The target was a PDZ domain-containing protein from Nitrospirota.

Target sequence: MRRLFVLFLIGWLAVEAPPAGWLGLTVQELTPQIAMRLGLRVREGVFVAAVQSGSPADRGGIRAGDVLLSLDGKKIATPEALRQEVSKISPGTSIAVTLYRDQRERTVQISVGAPPREAV

Starting antibody Fv, numbered sequentially along each chain: VH: QVQLVQSGAEVKKPGASVKVSCKASGYNFTDYFMHWVRQAPGQGLEWMGWIAPDDGRTNYTQMFQGRVTMTRDTSISTAYMEVSRLRSDDTAVYYCARIGFFQSDDSNEDVWGKGTTVTVSS VL: QSALTQPPSASGSPGQSVTISCTGTSSGVGVMDQVSWYQQHPGKAPKLMIYEGYRRPSGVPDRFSGSKSGNTASLTVSGLQAEDEADYYCSSLNLEELVVFGGGTKLTVL

The two are predicted to dock like this:
């Protein structure tokens, strides 16, 4: 019954070899309730719940409680969008991450890493 | 040098109110939340809430909703915490603090006031 | 009742190591992988020893270390000295309750 959706099969043939970028973050979507509880002025972004010790994010200065706003100027509104954008970036590439911390925006430079073997 | 200087000890009767001040120096007062934490004699630390000094937004624990008011005066870099309808179990040391969950600079230090003892007795 | 559970006491001899645990309930530490540890001497304000799970503020000796495994955070104090005798509190950011403190652990150095 179900064929591949409207998508033509040609688009599925070129499966991937992706660069598999990784930052070492545990994140969740910034909801209005979380923003209100934390006193945040930003209305959307990706809330950083944890940063793995020694990860690219740790070394680049991302902290728990940050709200990630963009990667290299591209707005990031959800954890899924963040994961997708980071996974497209080759390990070793430096990116600018704009984040909200202490009621103001900041930009940090992060050298994207490869996932740990266990995380794959 | 970052410093929080709190007002002096208070003795109050049940049903009264108390207002504690916390003067900040050595940093940009409006850039950081001010937290209030209390500690009853022989007890642990109890978080009460925070105030955002830039526009005065507040968040209080459910226990203190309706009894606590946190305010600030940015012209003198001072935060205030007021508890109304005091009960004997409000006897505690009340601390103001800049807590590191939201610290952004390389100092990475919490800053705590020395505490203000509030005694509620009849 | 605190959402963060600590043992009420711990002890060790000078030069030894002691680990103090901080265990979240089903909605506690697991929400944030970022636990802070505070030291409090009698009559004094709390002093931050560990933040964001494992980081040390300037001036805190490296014999204080923090770690997390599952729903339990740990503070390890190695090379115990007499001045380490104090109360120790864990604290976590809980998105439902916001800031939570553990009940505290009295560390005695024998």
């Amino acid at each position: 019954m179900r064929r591949l959706f409207v998508l033509f099969l040609i688009g599925w043939l070129a499966v991937e070899a992706p660069p598999a970028g990784w930052l070492g973050l545990t994140v969740q979507e910034l909801t209005p309730q979380i923003a209100m509880r934390l006193g945040l002025r930003v209305r959307e972004g990706v809330f950083v719940a944890a940063v793995q010790s020694g990860s690219p994010a740790d070394r680049g200065g991302i902290r728990a409680g940050d709200v990630l706003l963009s990667l290299d100027g591209k707005k990031i509104a959800t954890p899924e969008a963040l994961r997708q954008e980071v996974s497209k970036i080759s390990p070793g590439t430096s990116i600018a991450v704009t984040l909200y911390r202490d009621q103001r925006e900041r930009t940090v430079q992060i050298s994207v890493g490869a996932p740990p073997r266990e995380a794959v | 040098q970052v410093q929080l200087v709190q007002s002096g000890a208070e003795v109050k009767k049940p049903g009264a109110s108390v207002k504690v001040s916390c003067k900040a120096s050595g940093y940009n007062f409006t850039d950081y939340f001010m937290h209030w934490v209390r500690q009853a004699p022989g007890q642990g630390l109890e978080w009460m809430g925070w105030i955002a000094p830039d526009d005065g937004r507040t968040n209080y624990t459910q226990m203190f909703q309706g009894r606590v008011t946190m305010t600030r005066d940015t012209s003198i870099s001072t935060a205030y915490m007021e508890v109304s309808r005091l009960r004997s179990d409000d006897t505690a040391v009340y601390y103001c603090a800049r807590i590191g969950f939201f610290q952004s600079d390389d100092s990475n230090e919490d800053v705590w006031g020395k505490g203000t003892t509030v005694t509620v007795s009849s | 009742q605190s959402a963060l559970t600590q043992p009420p006491s711990a002890s060790g001899s000078p030069g030894q190591s002691v680990t103090i645990s901080c265990t979240g309930t089903s909605s506690g530490v697991g929400v944030m992988d970022q636990v802070s540890w505070y030291q409090q001497h009698p009559g004094k304000a709390p002093k931050l020893m560990i933040y964001e799970g494992y980081r040390r503020p300037s001036g805190v000796p490296d014999r204080f270390s923090g770690s997390k495994s599952g729903n339990t955070a740990s503070l390890t104090v190695s090379g115990l000295q007499a001045e380490d005798e104090a109360d120790y509190y864990c604290s976590s950011l809980n998105l439902e309750e916001l800031v939570v403190f553990g009940g505290g652990t009295k560390l005695t150095v024998l």

All structures and changes in binding described here were predicted by computation, and none was measured.

Against the starting design, the variant carrying H:Ser104→Tyr and L:Arg55→Trp lost on predicted affinity. (H: and L: mark the binder's heavy and light chains; target residues have no prefix.) The substitutions put large aromatic rings into CDR-H3 and CDR-L2. Neither the starting design nor the variant could be placed reliably on the target, so no contacts were available to explain the loss. The starting design remained the template, the best design so far and the basis for the next variant.

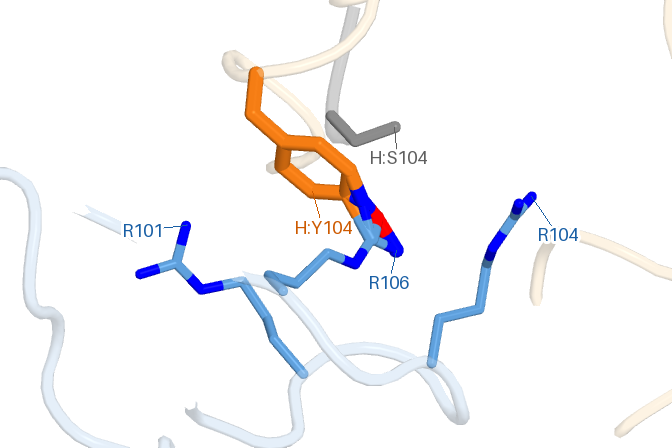
H:Ser104→Tyr near target Arg101, Arg104 and Arg106, with the old binder laid onto the new pose; the old side chain is gray, the new one orange and the target's residues blue. Throughout, dashed lines are the polar contacts of just the one model drawn; the description keeps to bonds found in a majority of the models.

Under L:Tyr54→Phe and L:Leu98→Arg, predicted binding to the target was worse. The first removed a hydroxyl group from CDR-L2, and the second replaced a hydrophobic side chain in CDR-L3 with a long, positively charged one. The binding mode stayed uncertain, and the decline could not be assigned to either substitution. Both were dropped.

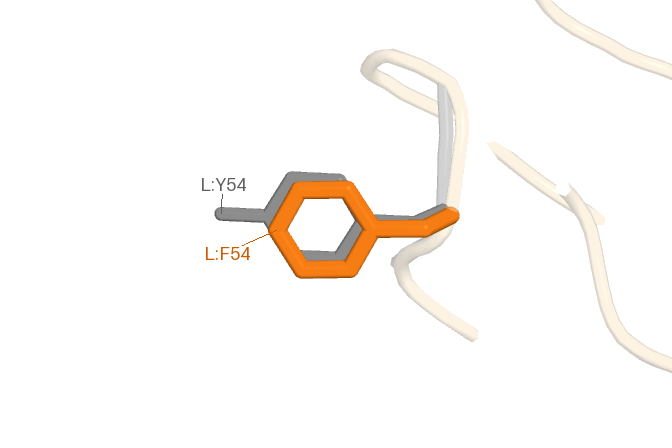
L:Tyr54→Phe, with the old binder laid onto the new pose and no target residue near enough to be drawn.

The pairing of H:Asp31→Tyr with L:Leu93→Gly seemed to hurt computed binding. CDR-H1 exchanged a negative charge for an aromatic ring, while CDR-L3 gave up a nonpolar side chain for a more flexible backbone. With no dependable model of the complex before or after, the cause remained open and the template stood.

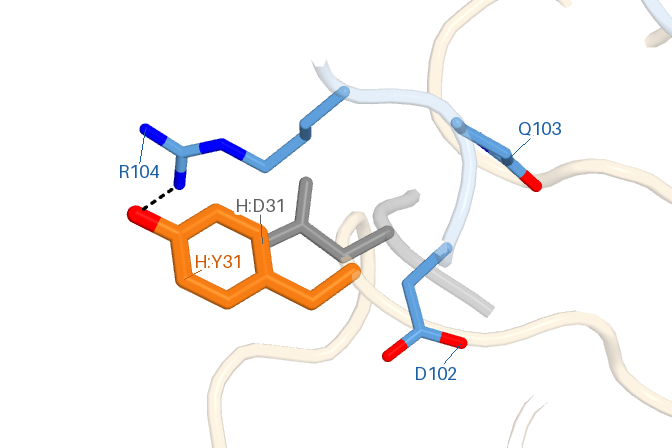
H:Asp31→Tyr, shown with target Asp102, Gln103 and Arg104.

With H:Phe33→Trp alone, the binder's predicted affinity was lowered relative to the template. This CDR-H1 position stayed aromatic but acquired a larger ring system. The extra bulk may have been hard to accommodate, although the orientation on the target was still too uncertain to show it. Phenylalanine was retained.

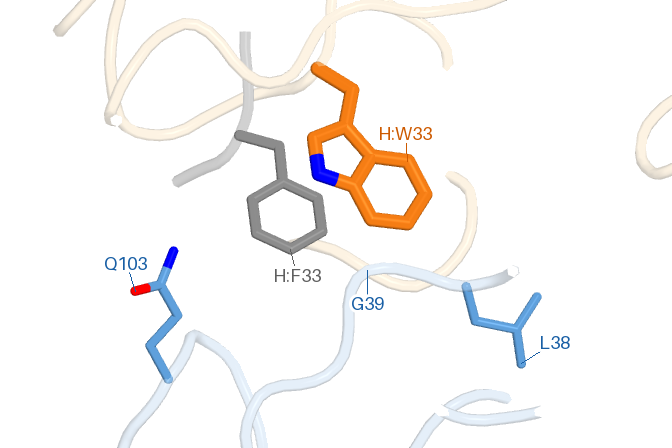
H:Phe33→Trp, shown with target Leu38, Gly39 and Gln103.

Applied to the same binder, L:Leu98→Ala was predicted to be beneficial. The complex now had a well-defined binding mode, in which the CDR-L3 alanine just grazed Arg37 and Leu38 on a target helix. So light a contact was unlikely to supply much binding energy itself. More plausibly, shortening the side chain let the loop settle against the helix, a reading compatible with the earlier loss when bulky arginine occupied this position. This variant became the template.

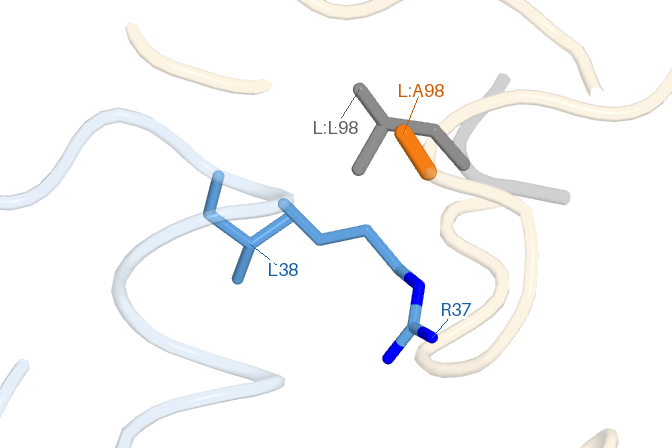
L:Leu98→Ala, shown with target Arg37 and Leu38.

Against the new template, the variant with H:Phe33→Thr and H:Glu109→Met lost heavily on predicted affinity. The phenylalanine had rested on target Gly39, whereas the CDR-H3 glutamate had made no lasting contact. After the substitutions, the complex lost its defined orientation. Glycine leaves the backbone exposed for a flat ring to cover, and a short threonine would do that poorly. This made position 33 the likelier cause, though an indirect effect through CDR-H3 could not be excluded. Neither substitution was kept.

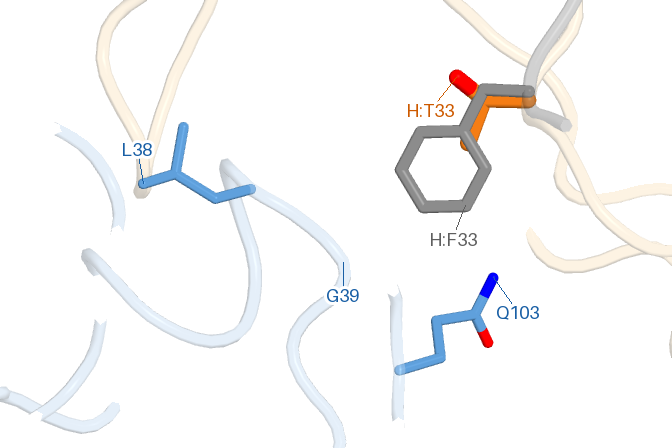
H:Phe33→Thr with target Leu38, Gly39 and Gln103, the variant laid onto the earlier design's pose.

Under H:Phe33→Leu and H:Arg57→Lys, modelled binding was much worse. In the template, the ring lay on Gly39, and the CDR-H2 arginine hydrogen-bonded to that residue's backbone despite the nearby like charge of target Arg41. The variant had no reliable placement. Leucine preserved hydrophobicity and lysine preserved charge, but both lacked the planar groups of the originals. Shape and hydrogen-bond geometry probably mattered around Gly39, though the two effects were not separated. The template was unchanged.

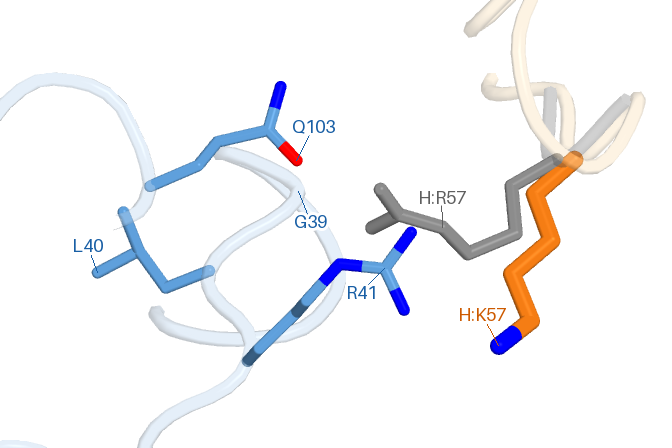
H:Arg57→Lys with target Gly39, Leu40, Arg41 and Gln103, the variant laid onto the earlier design's pose.

The single substitution H:Asp55→Pro appeared to hurt predicted binding severely. The CDR-H2 aspartate had formed a salt bridge with target Arg41, and with proline in its place the binding mode became uncertain again. Proline both removes the charge and restricts the backbone, so the loss could have reflected the missing ion pair, a distorted loop, or both. Aspartate stayed.

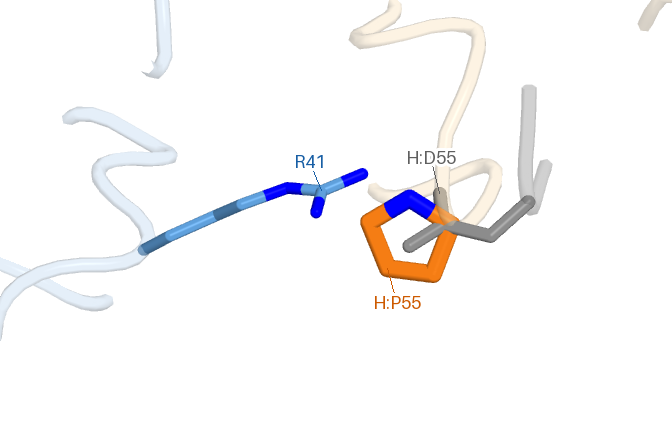
H:Asp55→Pro, shown with target Arg41.

With L:Val29→Gly and L:Gln34→Leu, both in CDR-L1, predicted affinity was raised greatly. Position 29 had no persistent target contact in either form. Position 34 lay against Ala64 before and after, but leucine offered that small nonpolar residue a more hydrophobic partner. Neighbouring residues also gained contacts, L:Val31 with Phe47 and L:Asp33 with Ala64. The loop as a whole seemed to have seated more closely, perhaps helped by the freedom of glycine. Neither substitution was tested alone, and both were carried into the template.

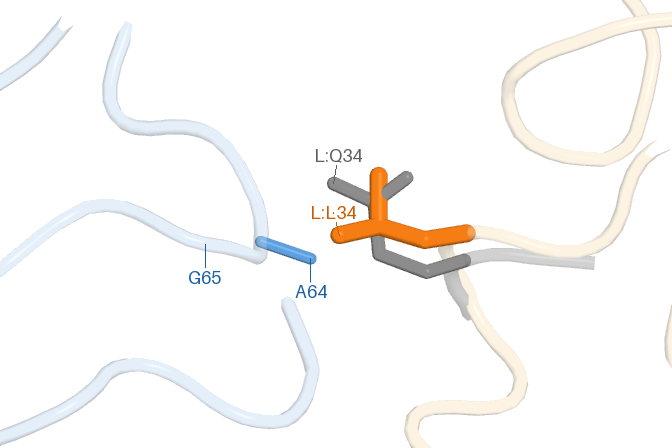
L:Gln34→Leu, shown with target Ala64 and Gly65.

Applied together in CDR-H3, H:Gln103→His and H:Ser104→Arg were predicted to be beneficial for binding. The histidine only brushed target Asp102, as the glutamine had. The serine had also merely skimmed Asp102, but arginine reached much further. It formed a salt bridge with Asp66, hydrogen-bonded to the backbone of Ala64 and lay against Gly65 and Arg101, while its own backbone bonded to Asp102. H:Phe33 additionally came into contact with target Gln103. These interactions apparently outweighed the proximity of the positively charged Arg63 and Arg101. The contacts pointed to the arginine as the main contributor, and the pair entered the template together.

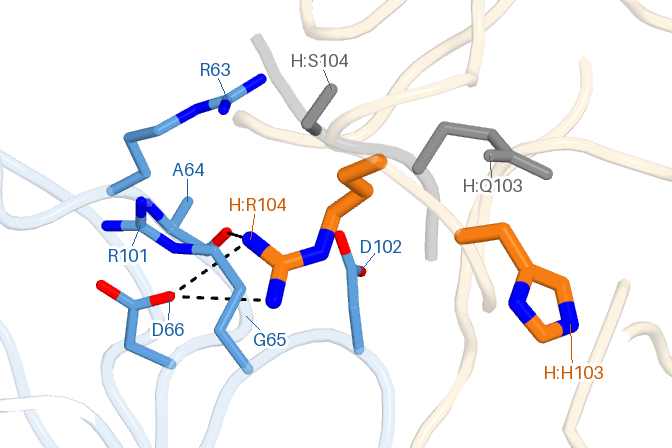
H:Ser104→Arg and H:Gln103→His, shown with target Arg63, Ala64, Gly65, Asp66, Arg101 and Asp102.

Against this template, the variant with L:Gly30→Ile and L:Val31→Ile roughly tied on predicted affinity. Position 30 of CDR-L1 stayed clear of the target, and isoleucine at position 31 covered Phe47 and Ala49 just as valine had. The added hydrophobic bulk evidently found no new partner, and it was not adopted.

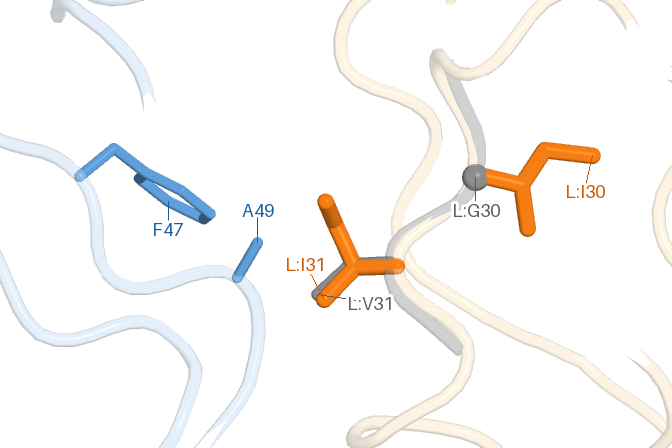
L:Val31→Ile and L:Gly30→Ile, shown with target Phe47 and Ala49.

Under H:Arg104→Phe, computed binding was worse. The arginine's salt bridge to Asp66, its hydrogen bonds and its packing gave way to a glancing contact with Arg63. The adjacent H:Asp105 also lost its contact with Asp102 and its salt bridge to Arg106. Because this substitution came alone, it supported a specific role for the arginine, which was retained. The site appeared to reward charge and hydrogen-bond donors more than bulk, even with other arginines close by.

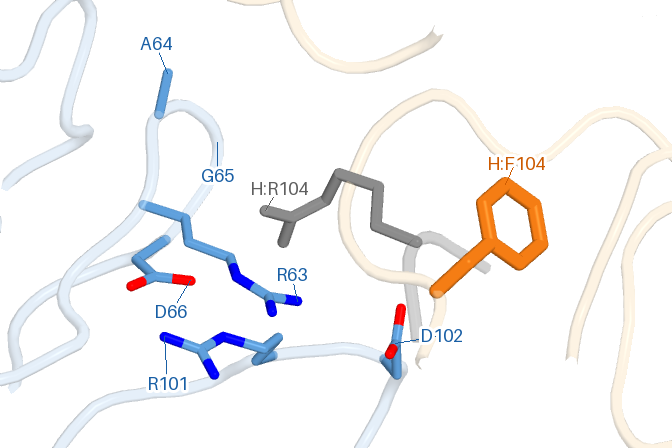
H:Arg104→Phe, shown with target Arg63, Ala64, Gly65, Asp66, Arg101 and Asp102.

The combination of L:Gly30→Ile and L:Val99→Phe seemed to do little to predicted binding. Neither the CDR-L1 position nor the CDR-L3 position engaged the target consistently, before or after. Elsewhere, L:Ala98 gained a contact with Arg37 while H:Trp50 lost one, an exchange that may have balanced out. The template was kept.

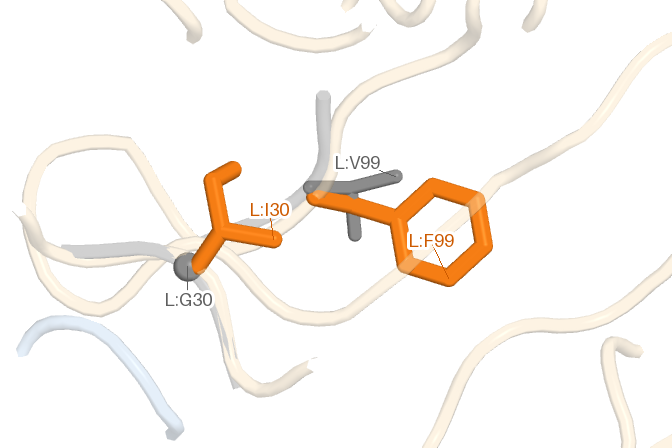
L:Gly30→Ile and L:Val99→Phe, with no target residue near enough to be drawn.

With H:Asp110→Glu and L:Val31→Ile, predicted affinity was neither clearly raised nor lowered. The CDR-H3 position kept its charge and remained out of contact. This time the isoleucine only grazed Ala49, where valine had lain on both Phe47 and Ala49. The outcome did not register that thinner contact, and isoleucine again showed no advantage. Neither substitution was carried forward.

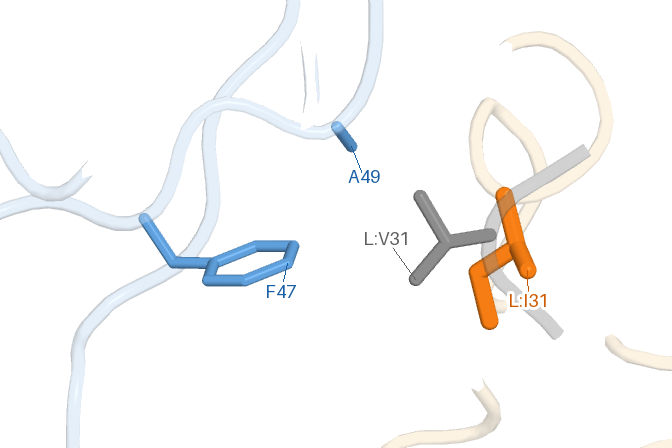
L:Val31→Ile, shown with target Phe47 and Ala49.

Applied to the template, H:Phe33→Thr and H:Arg104→Ser were predicted to be strongly detrimental. Threonine scarcely reached Gly39 and Gln103, which the phenylalanine had covered. Serine touched and hydrogen-bonded to Asp102 but replaced none of the arginine's interactions with Ala64, Gly65, Asp66 or Arg101. H:Asp55 also lost its salt bridge to Arg41, and H:Asp105 its backbone hydrogen bond to Asp102. Shortening both side chains seemed to loosen the heavy chain's hold well beyond the two positions, although their shares were unresolved. Both substitutions were discarded.

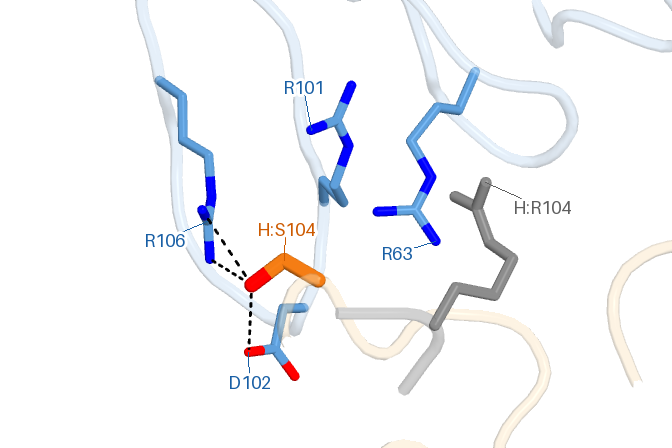
H:Arg104→Ser with target Arg63, Arg101, Asp102 and Arg106, the old binder laid onto the new pose.

The best design overall therefore carried L:Leu98→Ala, L:Val29→Gly, L:Gln34→Leu, H:Gln103→His and H:Ser104→Arg. It was predicted to bind far better than the starting design, through a confidently modelled interface.

Final sequence: VH: QVQLVQSGAEVKKPGASVKVSCKASGYNFTDYFMHWVRQAPGQGLEWMGWIAPDDGRTNYTQMFQGRVTMTRDTSISTAYMEVSRLRSDDTAVYYCARIGFFHRDDSNEDVWGKGTTVTVSS VL: QSALTQPPSASGSPGQSVTISCTGTSSGGGVMDLVSWYQQHPGKAPKLMIYEGYRRPSGVPDRFSGSKSGNTASLTVSGLQAEDEADYYCSSLNLEEAVVFGGGTKLTVL

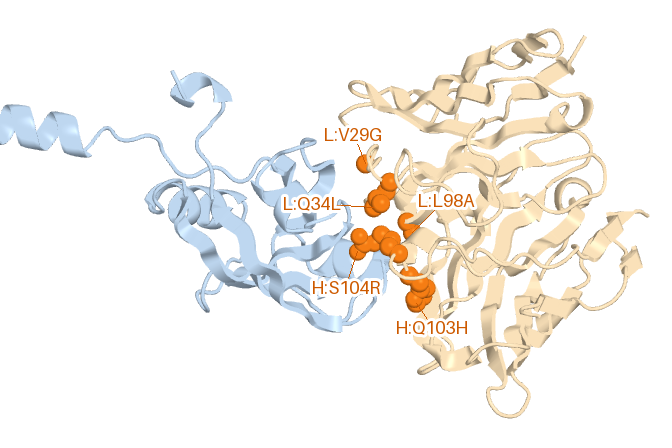
The final complex, with the target in pale blue, the binder in pale orange and the side chains that differ from the start as orange spheres.

The predictions favored a binder that met the target's arginines with acidic side chains. H:Asp54 and H:Asp55 paired with Arg41, L:Glu52 with Arg63, and H:Asp105 with Arg63, Arg104 and Arg106, although only H:Asp55 among these was substituted. Within that basic surface, Asp66 and the backbone of Ala64 favored a long, positively charged hydrogen-bond donor, supplied by H:Arg104.

Around Arg37, Leu38 and Gly39, the models favored aromatic rings at H:Phe33, H:Trp50 and H:Phe102, a hydrogen bond from H:Arg57 to the target backbone, and a small residue at L:Ala98. Aliphatic side chains covered the remaining nonpolar surface, with L:Leu93 and L:Leu95 on Phe47, L:Val31 on Phe47 and Ala49, and L:Leu34 on Ala64, supported by glycine at light-chain position 29 in a pairing that was never separated.

The predictions argued against replacing H:Phe33, since every variant with a larger or smaller residue there fared worse, and against proline in place of H:Asp55 or an uncharged residue in place of H:Arg104. Extra hydrophobic bulk at light-chain positions 30, 31 and 99 brought no predicted gain.